The target is the transcription regulator PadR N-terminal domain-containing protein.

Target sequence: MEATQLLKGVLDAAVLAVVQREDGYGYDVVRRLREAGLEEVGDASVYGTLRRLYAAGALSTYVVPSDDGPHRKYYSVTPSGEQVLEQQREDWRSFSSIITALITPGAGHDTTVGAPRPAAAKGAGA

Starting binder sequence: GLRERRREARRALRRFVRDYKRELLENGLADSRDEIRAEIRDAGRDFLMDYVTHAIYDDLLADLEEFEAEL

Predicted starting complex, target first:
Amino acid sequence: MEATQLLKGVLDAAVLAVVQREDGYGYDVVRRLREAGLEEVGDASVYGTLRRLYAAGALSTYVVPSDDGPHRKYYSVTPSGEQVLEQQREDWRSFSSIITALITPGAGHDTTVGAPRPAAAKGAGA
Amino acid sequence: GLRERRREARRALRRFVRDYKRELLENGLADSRDEIRAEIRDAGRDFLMDYVTHAIYDDLLADLEEFEAEL
Repeated sequence: MEATQLLKGVLDAAVLAVVQREDGYGYDVVRRLREAGLEEVGDASVYGTLRRLYAAGALSTYVVPSDDGPHRKYYSVTPSGEQVLEQQREDWRSFSSIITALITPGAGHDTTVGAPRPAAAKGAGA
Repeated sequence: GLRERRREARRALRRFVRDYKRELLENGLADSRDEIRAEIRDAGRDFLMDYVTHAIYDDLLADLEEFEAEL
């Protein structure tokens, strides 16, 4: 499964988190996502996400004049956007814990080495 | 040089326009040709303003209008 398919569920959160750490213009956000390890994230997906989050009120914009280039539209996280991001962090924590427990042998167990079967008899037939 | 930077920017803009149209359609964000063109115009301008200097901006803005008309 390509990283792009995994990303579709969380790109909103990733964009919000990047902008929350520091305001940025669209291509700056693309670069920061790639530097964080999302190297295959597309320009159009990021710009579309920024524009959707702006339309939803999670981001606001302001213009910064440039010395020798066009002015740039910077994005900032609104109070509403901070609430959205916090909810998305919780959702991701819950989801990722569940997935990790299912696909990683021994992960999600506190102490039991090699606990190959749950106590609830899934392995009782073995 | 400036000519090479302009060519690279034109290719990047063409890819952006194509990919952004796909993004709009996959997410059900535009239903008509006019809506798609308006969204691409706005997003494409944002992309250009971030990506290029004044030296080639006006040239690439004309390219954006060309690509938009091809939709």

All structures and binding outcomes described here are computed, not measured.

## Design 1: E23Y

With E23Y, in the binder's first helix, the modelled interaction gets stronger. Glu23 touches and hydrogen-bonds to target Ser45. Tyr23 still lies against Ser45, but also covers target Gly48 and hydrogen-bonds to target Arg52. The ring probably suits the flat surface that glycine leaves on a helix. This variant becomes the parent sequence, the basis for subsequent substitutions and comparisons.

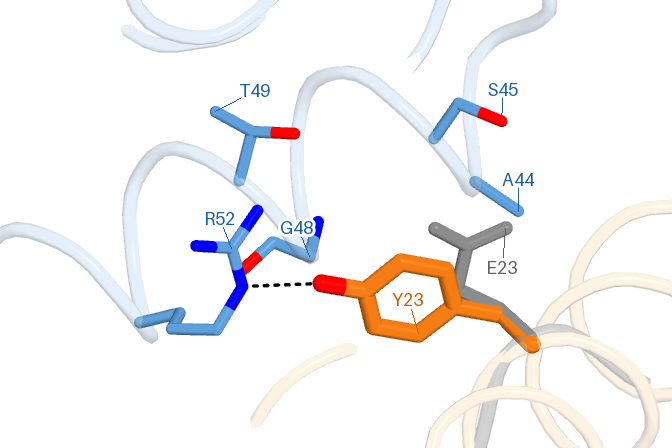
E23Y near target Ser45, Gly48 and Arg52, with the old side chain gray, the new one orange and target residues blue. Dashes in these pictures mark polar contacts in a single prediction; the text counts only contacts that most of the models share.

## Design 2: Y20K

Computed binding goes down sharply with Y20K. Tyr20, in the first helix, rests against target Ala44, Tyr47 and Gly48 and hydrogen-bonds to target Arg51. The lysine variant cannot be placed reliably, so its contacts are unknown. Losing a broad ring while bringing positive charge near an arginine is a plausible cause. The parent sequence keeps Tyr20.

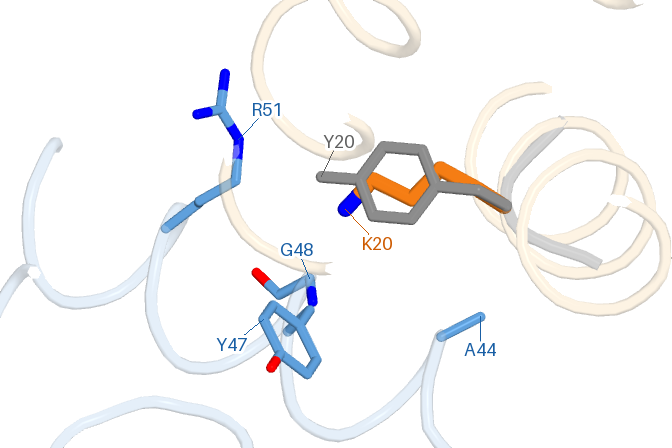
Y20K, overlaid on the parent's pose, beside target Ala44, Tyr47, Gly48 and Arg51.

## Design 3: Y23E+H54E

The calculation disfavors Y23E+H54E. Glu23 forms a salt bridge with target Arg52 but no longer covers Gly48. In the binder's loop, His54 lies along target Asp68, Gly69 and Pro70 and hydrogen-bonds to the Gly69 backbone, whereas Glu54 only touches Gly69. Reversing the first substitution probably contributes, although the two effects are not separated. Neither change is kept.

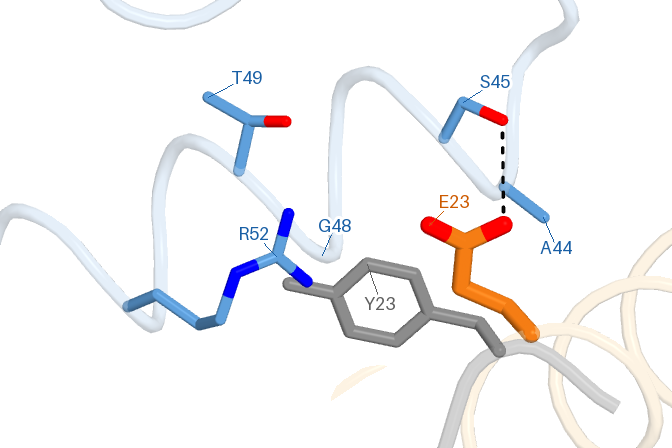
Y23E beside target Ser45, Gly48 and Arg52.

## Design 4: D42E

D42E, in the binder's second helix, leaves computed binding about the same. Asp42 only grazes target Arg51 in this parent's model, while the longer Glu42 rests against it. The closer approach to a flexible side chain apparently adds little, and Asp42 stays.

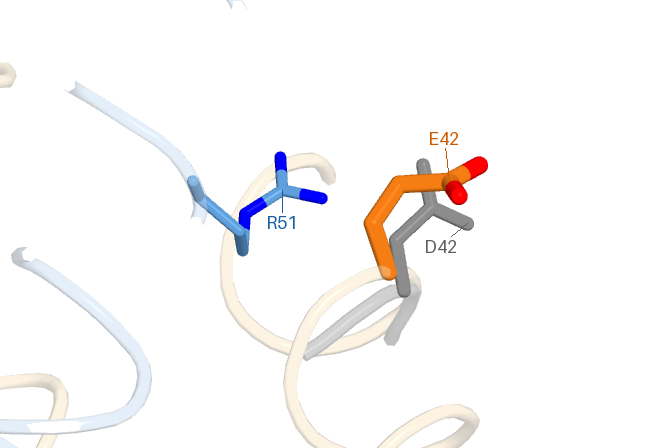
D42E next to target Arg51.

## Design 5: M49N

The modelled interface improves with M49N. Met49, in the second helix, contacts Pro70 and His71 in a target loop; the smaller, polar Asn49 touches only Pro70. Elsewhere, binder Ala43, Asp46 and Phe47 gain contacts with target Arg51, Lys73 and Tyr27, respectively, while binder Leu29 leaves target Arg52. The shorter side chain may let the helix settle more closely. Asn49 enters the parent sequence.

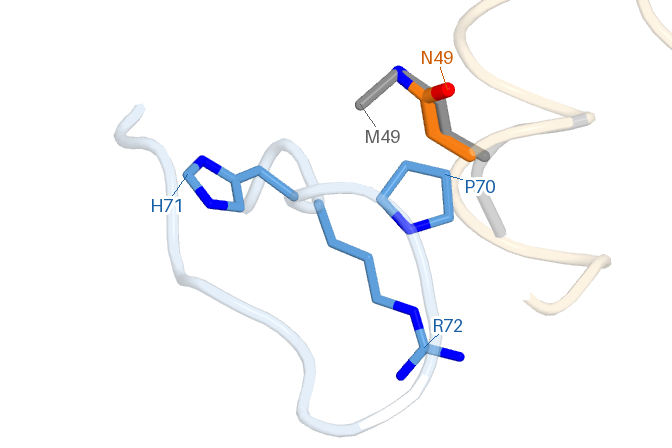
M49N beside target Pro70, His71 and Arg72.

## Design 6: Y51T+H54Y

Computed binding goes up with Y51T+H54Y. Thr51, in the second helix, touches target Tyr27 as Tyr51 does. Tyr54 preserves the histidine's contacts with target Asp68, Gly69 and Pro70, including hydrogen bonds to their loop's backbone. Binder Leu29 also regains target Arg52. Such similar contacts do not readily explain the gain, and neither substitution can be credited alone. Both are carried forward.

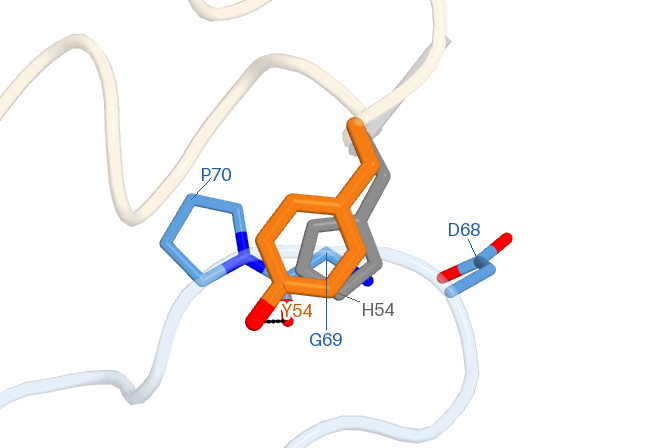
H54Y against target Asp68, Gly69 and Pro70.

## Design 7: E39Q

E39Q makes little difference to the modelled interaction. Glu39, in the second helix, forms a salt bridge with target Arg51, which the neutral Gln39 scarcely reaches. Binder Asp42 and Asp46 also pair with that arginine, perhaps making this charge redundant. The parent sequence is unchanged.

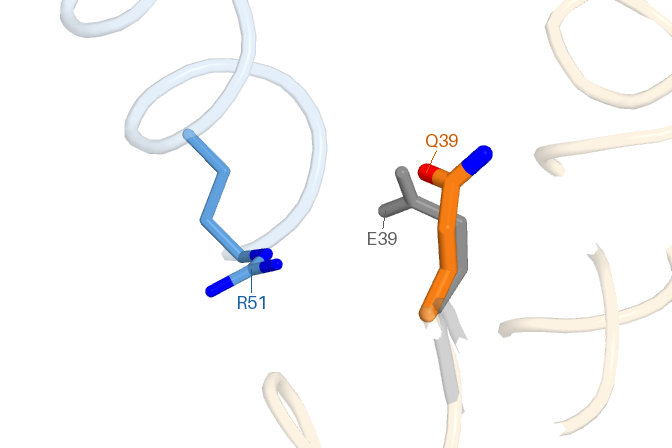
E39Q near target Arg51.

## Design 8: D42Q

With D42Q, computed binding holds steady. The salt bridge from Asp42 to target Arg51 gives way to a hydrogen bond and packing, and binder Ala43 loses contact with that arginine. A neutral polar group seems adequate here, but it is not adopted.

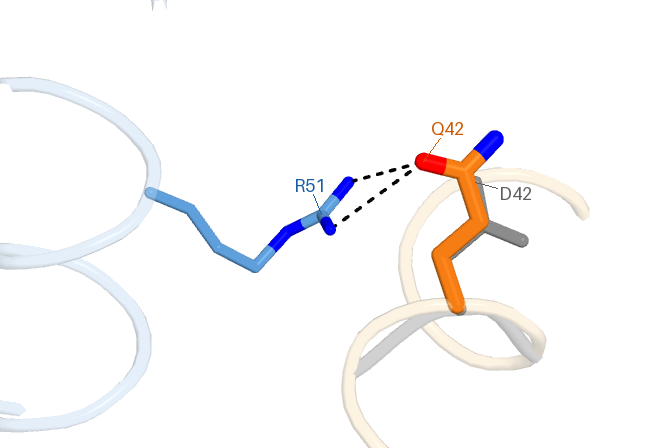
D42Q beside target Arg51.

## Design 9: D46W

The modelled interface deteriorates with D46W. Asp46, in the second helix, lies against target Tyr47 and forms salt bridges with target Arg51 and Lys73. Trp46 touches target Gly26 and Tyr47 and hydrogen-bonds to Tyr75, but cannot pair with either charge. Target Arg51 also loses its hydrogen bond to binder Tyr20 and its contact with binder Ala43. A bulky ring appears to be a poor replacement for a small acid between basic residues, so Asp46 remains.

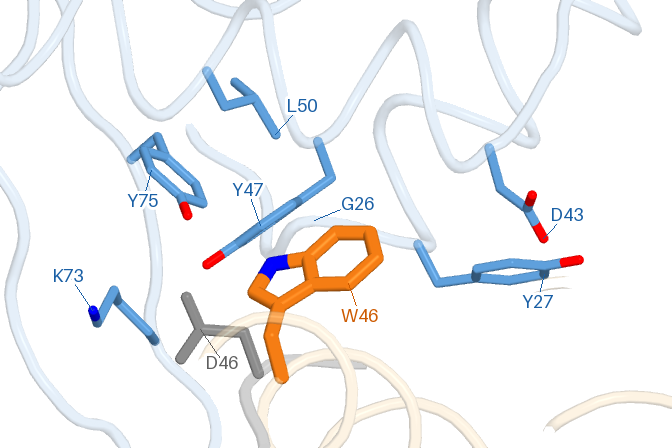
D46W among target Gly26, Tyr47, Lys73 and Tyr75.

## Design 10: E26V+Y54T

The calculation neither favors nor disfavors E26V+Y54T. Binder position 26, in the first helix, makes no lasting target contact as either residue. Thr54 gives up the tyrosine's packing along the target loop but hydrogen-bonds to the backbone of Asp68 and Gly69, suggesting that the ring is dispensable. The parent sequence stands.

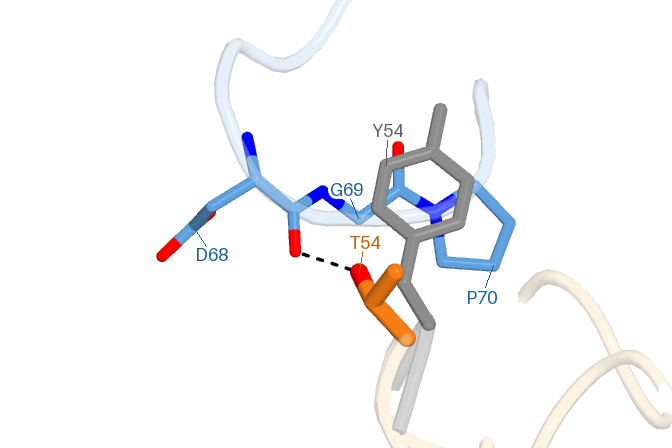
Y54T beside target Asp68, Gly69 and Pro70.

## Design 11: F16Y

After F16Y, the modelled interaction is about as strong as before. From the first helix, either ring lies against target Asp43, Ala44 and Tyr47. The added hydroxyl gains no hydrogen bond to the target, which may explain the lack of effect. Phe16 is retained.

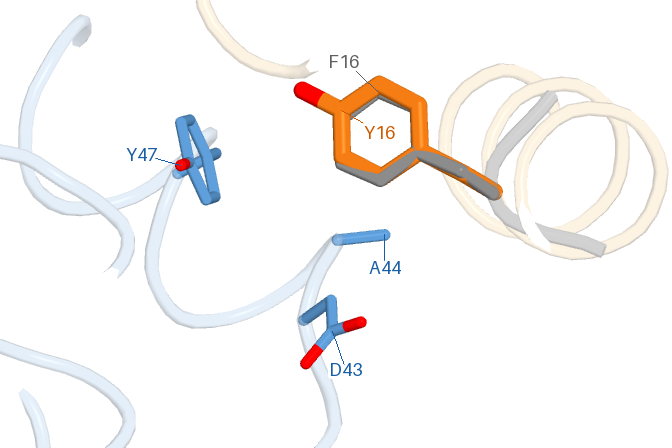
F16Y against target Asp43, Ala44 and Tyr47.

## Design 12: Y20D+Y23Q

With Y20D+Y23Q, the modelled interaction gets weaker. Both tyrosines cover the target helix around Gly48 and hydrogen-bond to its arginines. In their place, Asp20 merely brushes target Ala44, and Gln23 hydrogen-bonds to that residue's backbone. Binder Ala43 and Asp46 also lose their interactions with target Arg51. Reduced aromatic coverage is a likely cause, consistent with designs 1 to 3. Both tyrosines stay.

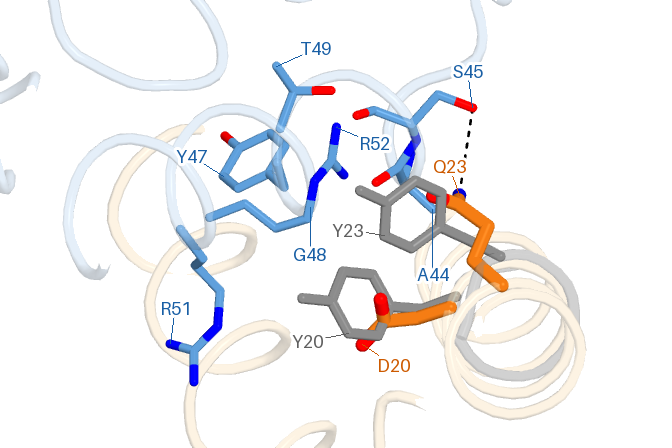
Y20D+Y23Q facing target Ala44, Gly48, Arg51 and Arg52.

## Design 13: D42Y

Computed binding is essentially unchanged by D42Y. Tyr42 leans against target Arg51 in place of the aspartate's salt bridge, and that arginine loses its links to binder Tyr20, Ala43 and Asp46. The ring may compensate, or those links may matter little. The substitution is set aside.

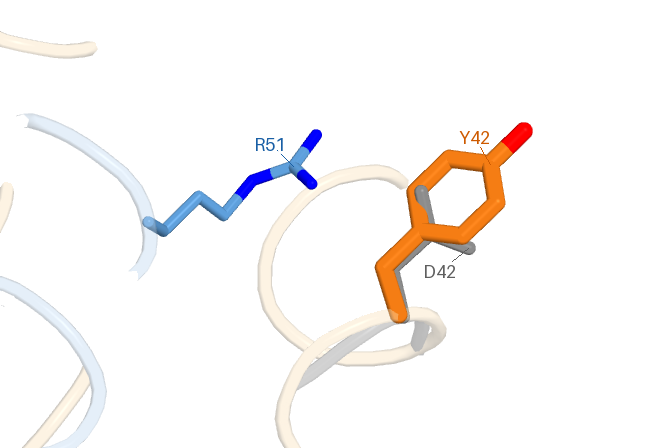
D42Y next to target Arg51.

## Design 14: L29V+D50E

L29V+D50E is disfavored by the calculation. In a binder loop, Leu29 reaches target Arg52, while the shorter Val29 makes no persistent contact. Asp50, in the second helix, hydrogen-bonds to target Tyr47 and the backbone of Gly26 and Tyr27. Glu50 keeps these bonds, but its own backbone hydrogen bond to target Arg72 gives way to packing. Either the lost leucine contact or the longer acid could be responsible. Neither change is kept.

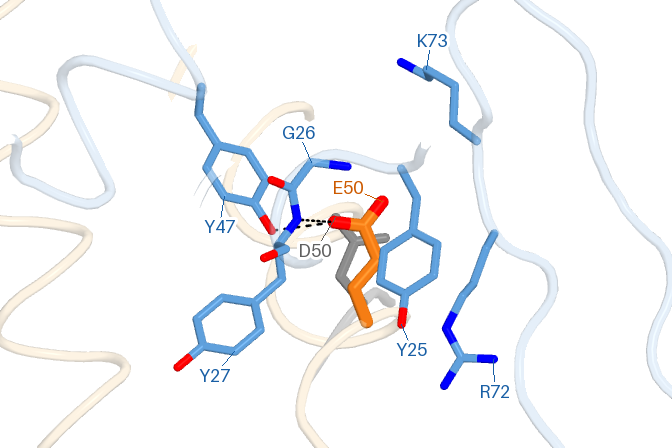
D50E among target Gly26, Tyr27, Tyr47 and Arg72.

## Design 15: E39Q+Y54A

E39Q+Y54A has no clear effect on computed binding. Gln39 again gives up the salt bridge to target Arg51. Of the tyrosine's contacts, Ala54 keeps only the main-chain hydrogen bond with target Asp68, which needs no particular side chain. Since E39Q alone is neutral, the ring at 54 probably contributes little. The parent sequence is retained.

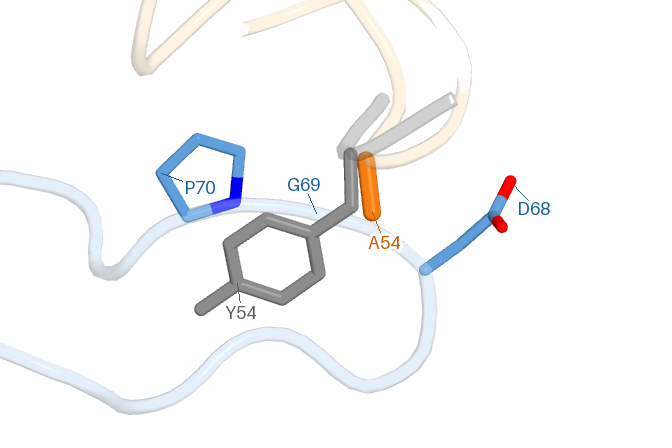
Y54A near target Asp68, Gly69 and Pro70.

## Design 16: D42E+Y54A

The modelled interface neither improves nor deteriorates with D42E+Y54A. Glu42 keeps the salt bridge to target Arg51 and adds packing, while binder Ala43 and Asp46 lose their links to it. Ala54 only skims the target loop, without even the main-chain hydrogen bond. Both sites again appear tolerant, and neither substitution is adopted.

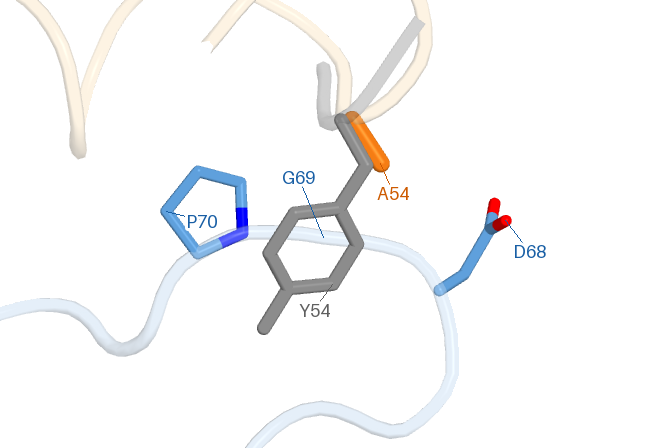
Y54A alongside target Asp68, Gly69 and Pro70.

## The resulting binder

Design 6 is the best overall. It carries E23Y+M49N+Y51T+H54Y, and the calculation favors it over the starting sequence by a wide margin, with a confidently predicted interface.

Final sequence: GLRERRREARRALRRFVRDYKRYLLENGLADSRDEIRAEIRDAGRDFLNDTVTYAIYDDLLADLEEFEAEL

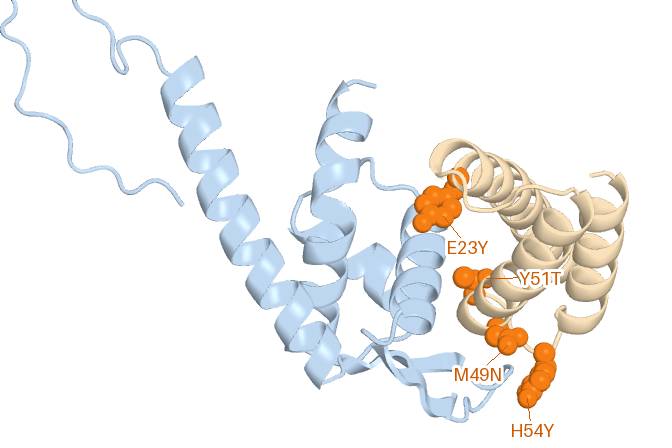
The final complex, with the target pale blue, the binder pale orange and side chains that differ from the start as orange spheres.

The predictions favor aromatic side chains against the target helix spanning Asp43 to Arg52: tyrosine at binder positions 20 and 23, and phenylalanine or tyrosine at 16. On the binder's second helix, they favor a small acid at 46, between target Arg51 and Lys73, and asparagine over methionine at 49. Binder Asp50, which bonds to the target backbone, and Leu29 are supported jointly, as are Thr51 and Tyr54. Binder Phe47 and Tyr57 add packing but are untested.

Binder positions 39, 42 and 54 accept several replacements despite their visible contacts. The changes to avoid, according to the predictions, are charged or small polar residues in place of Tyr20 and Tyr23, tryptophan at 46, and shortening Leu29 while lengthening Asp50.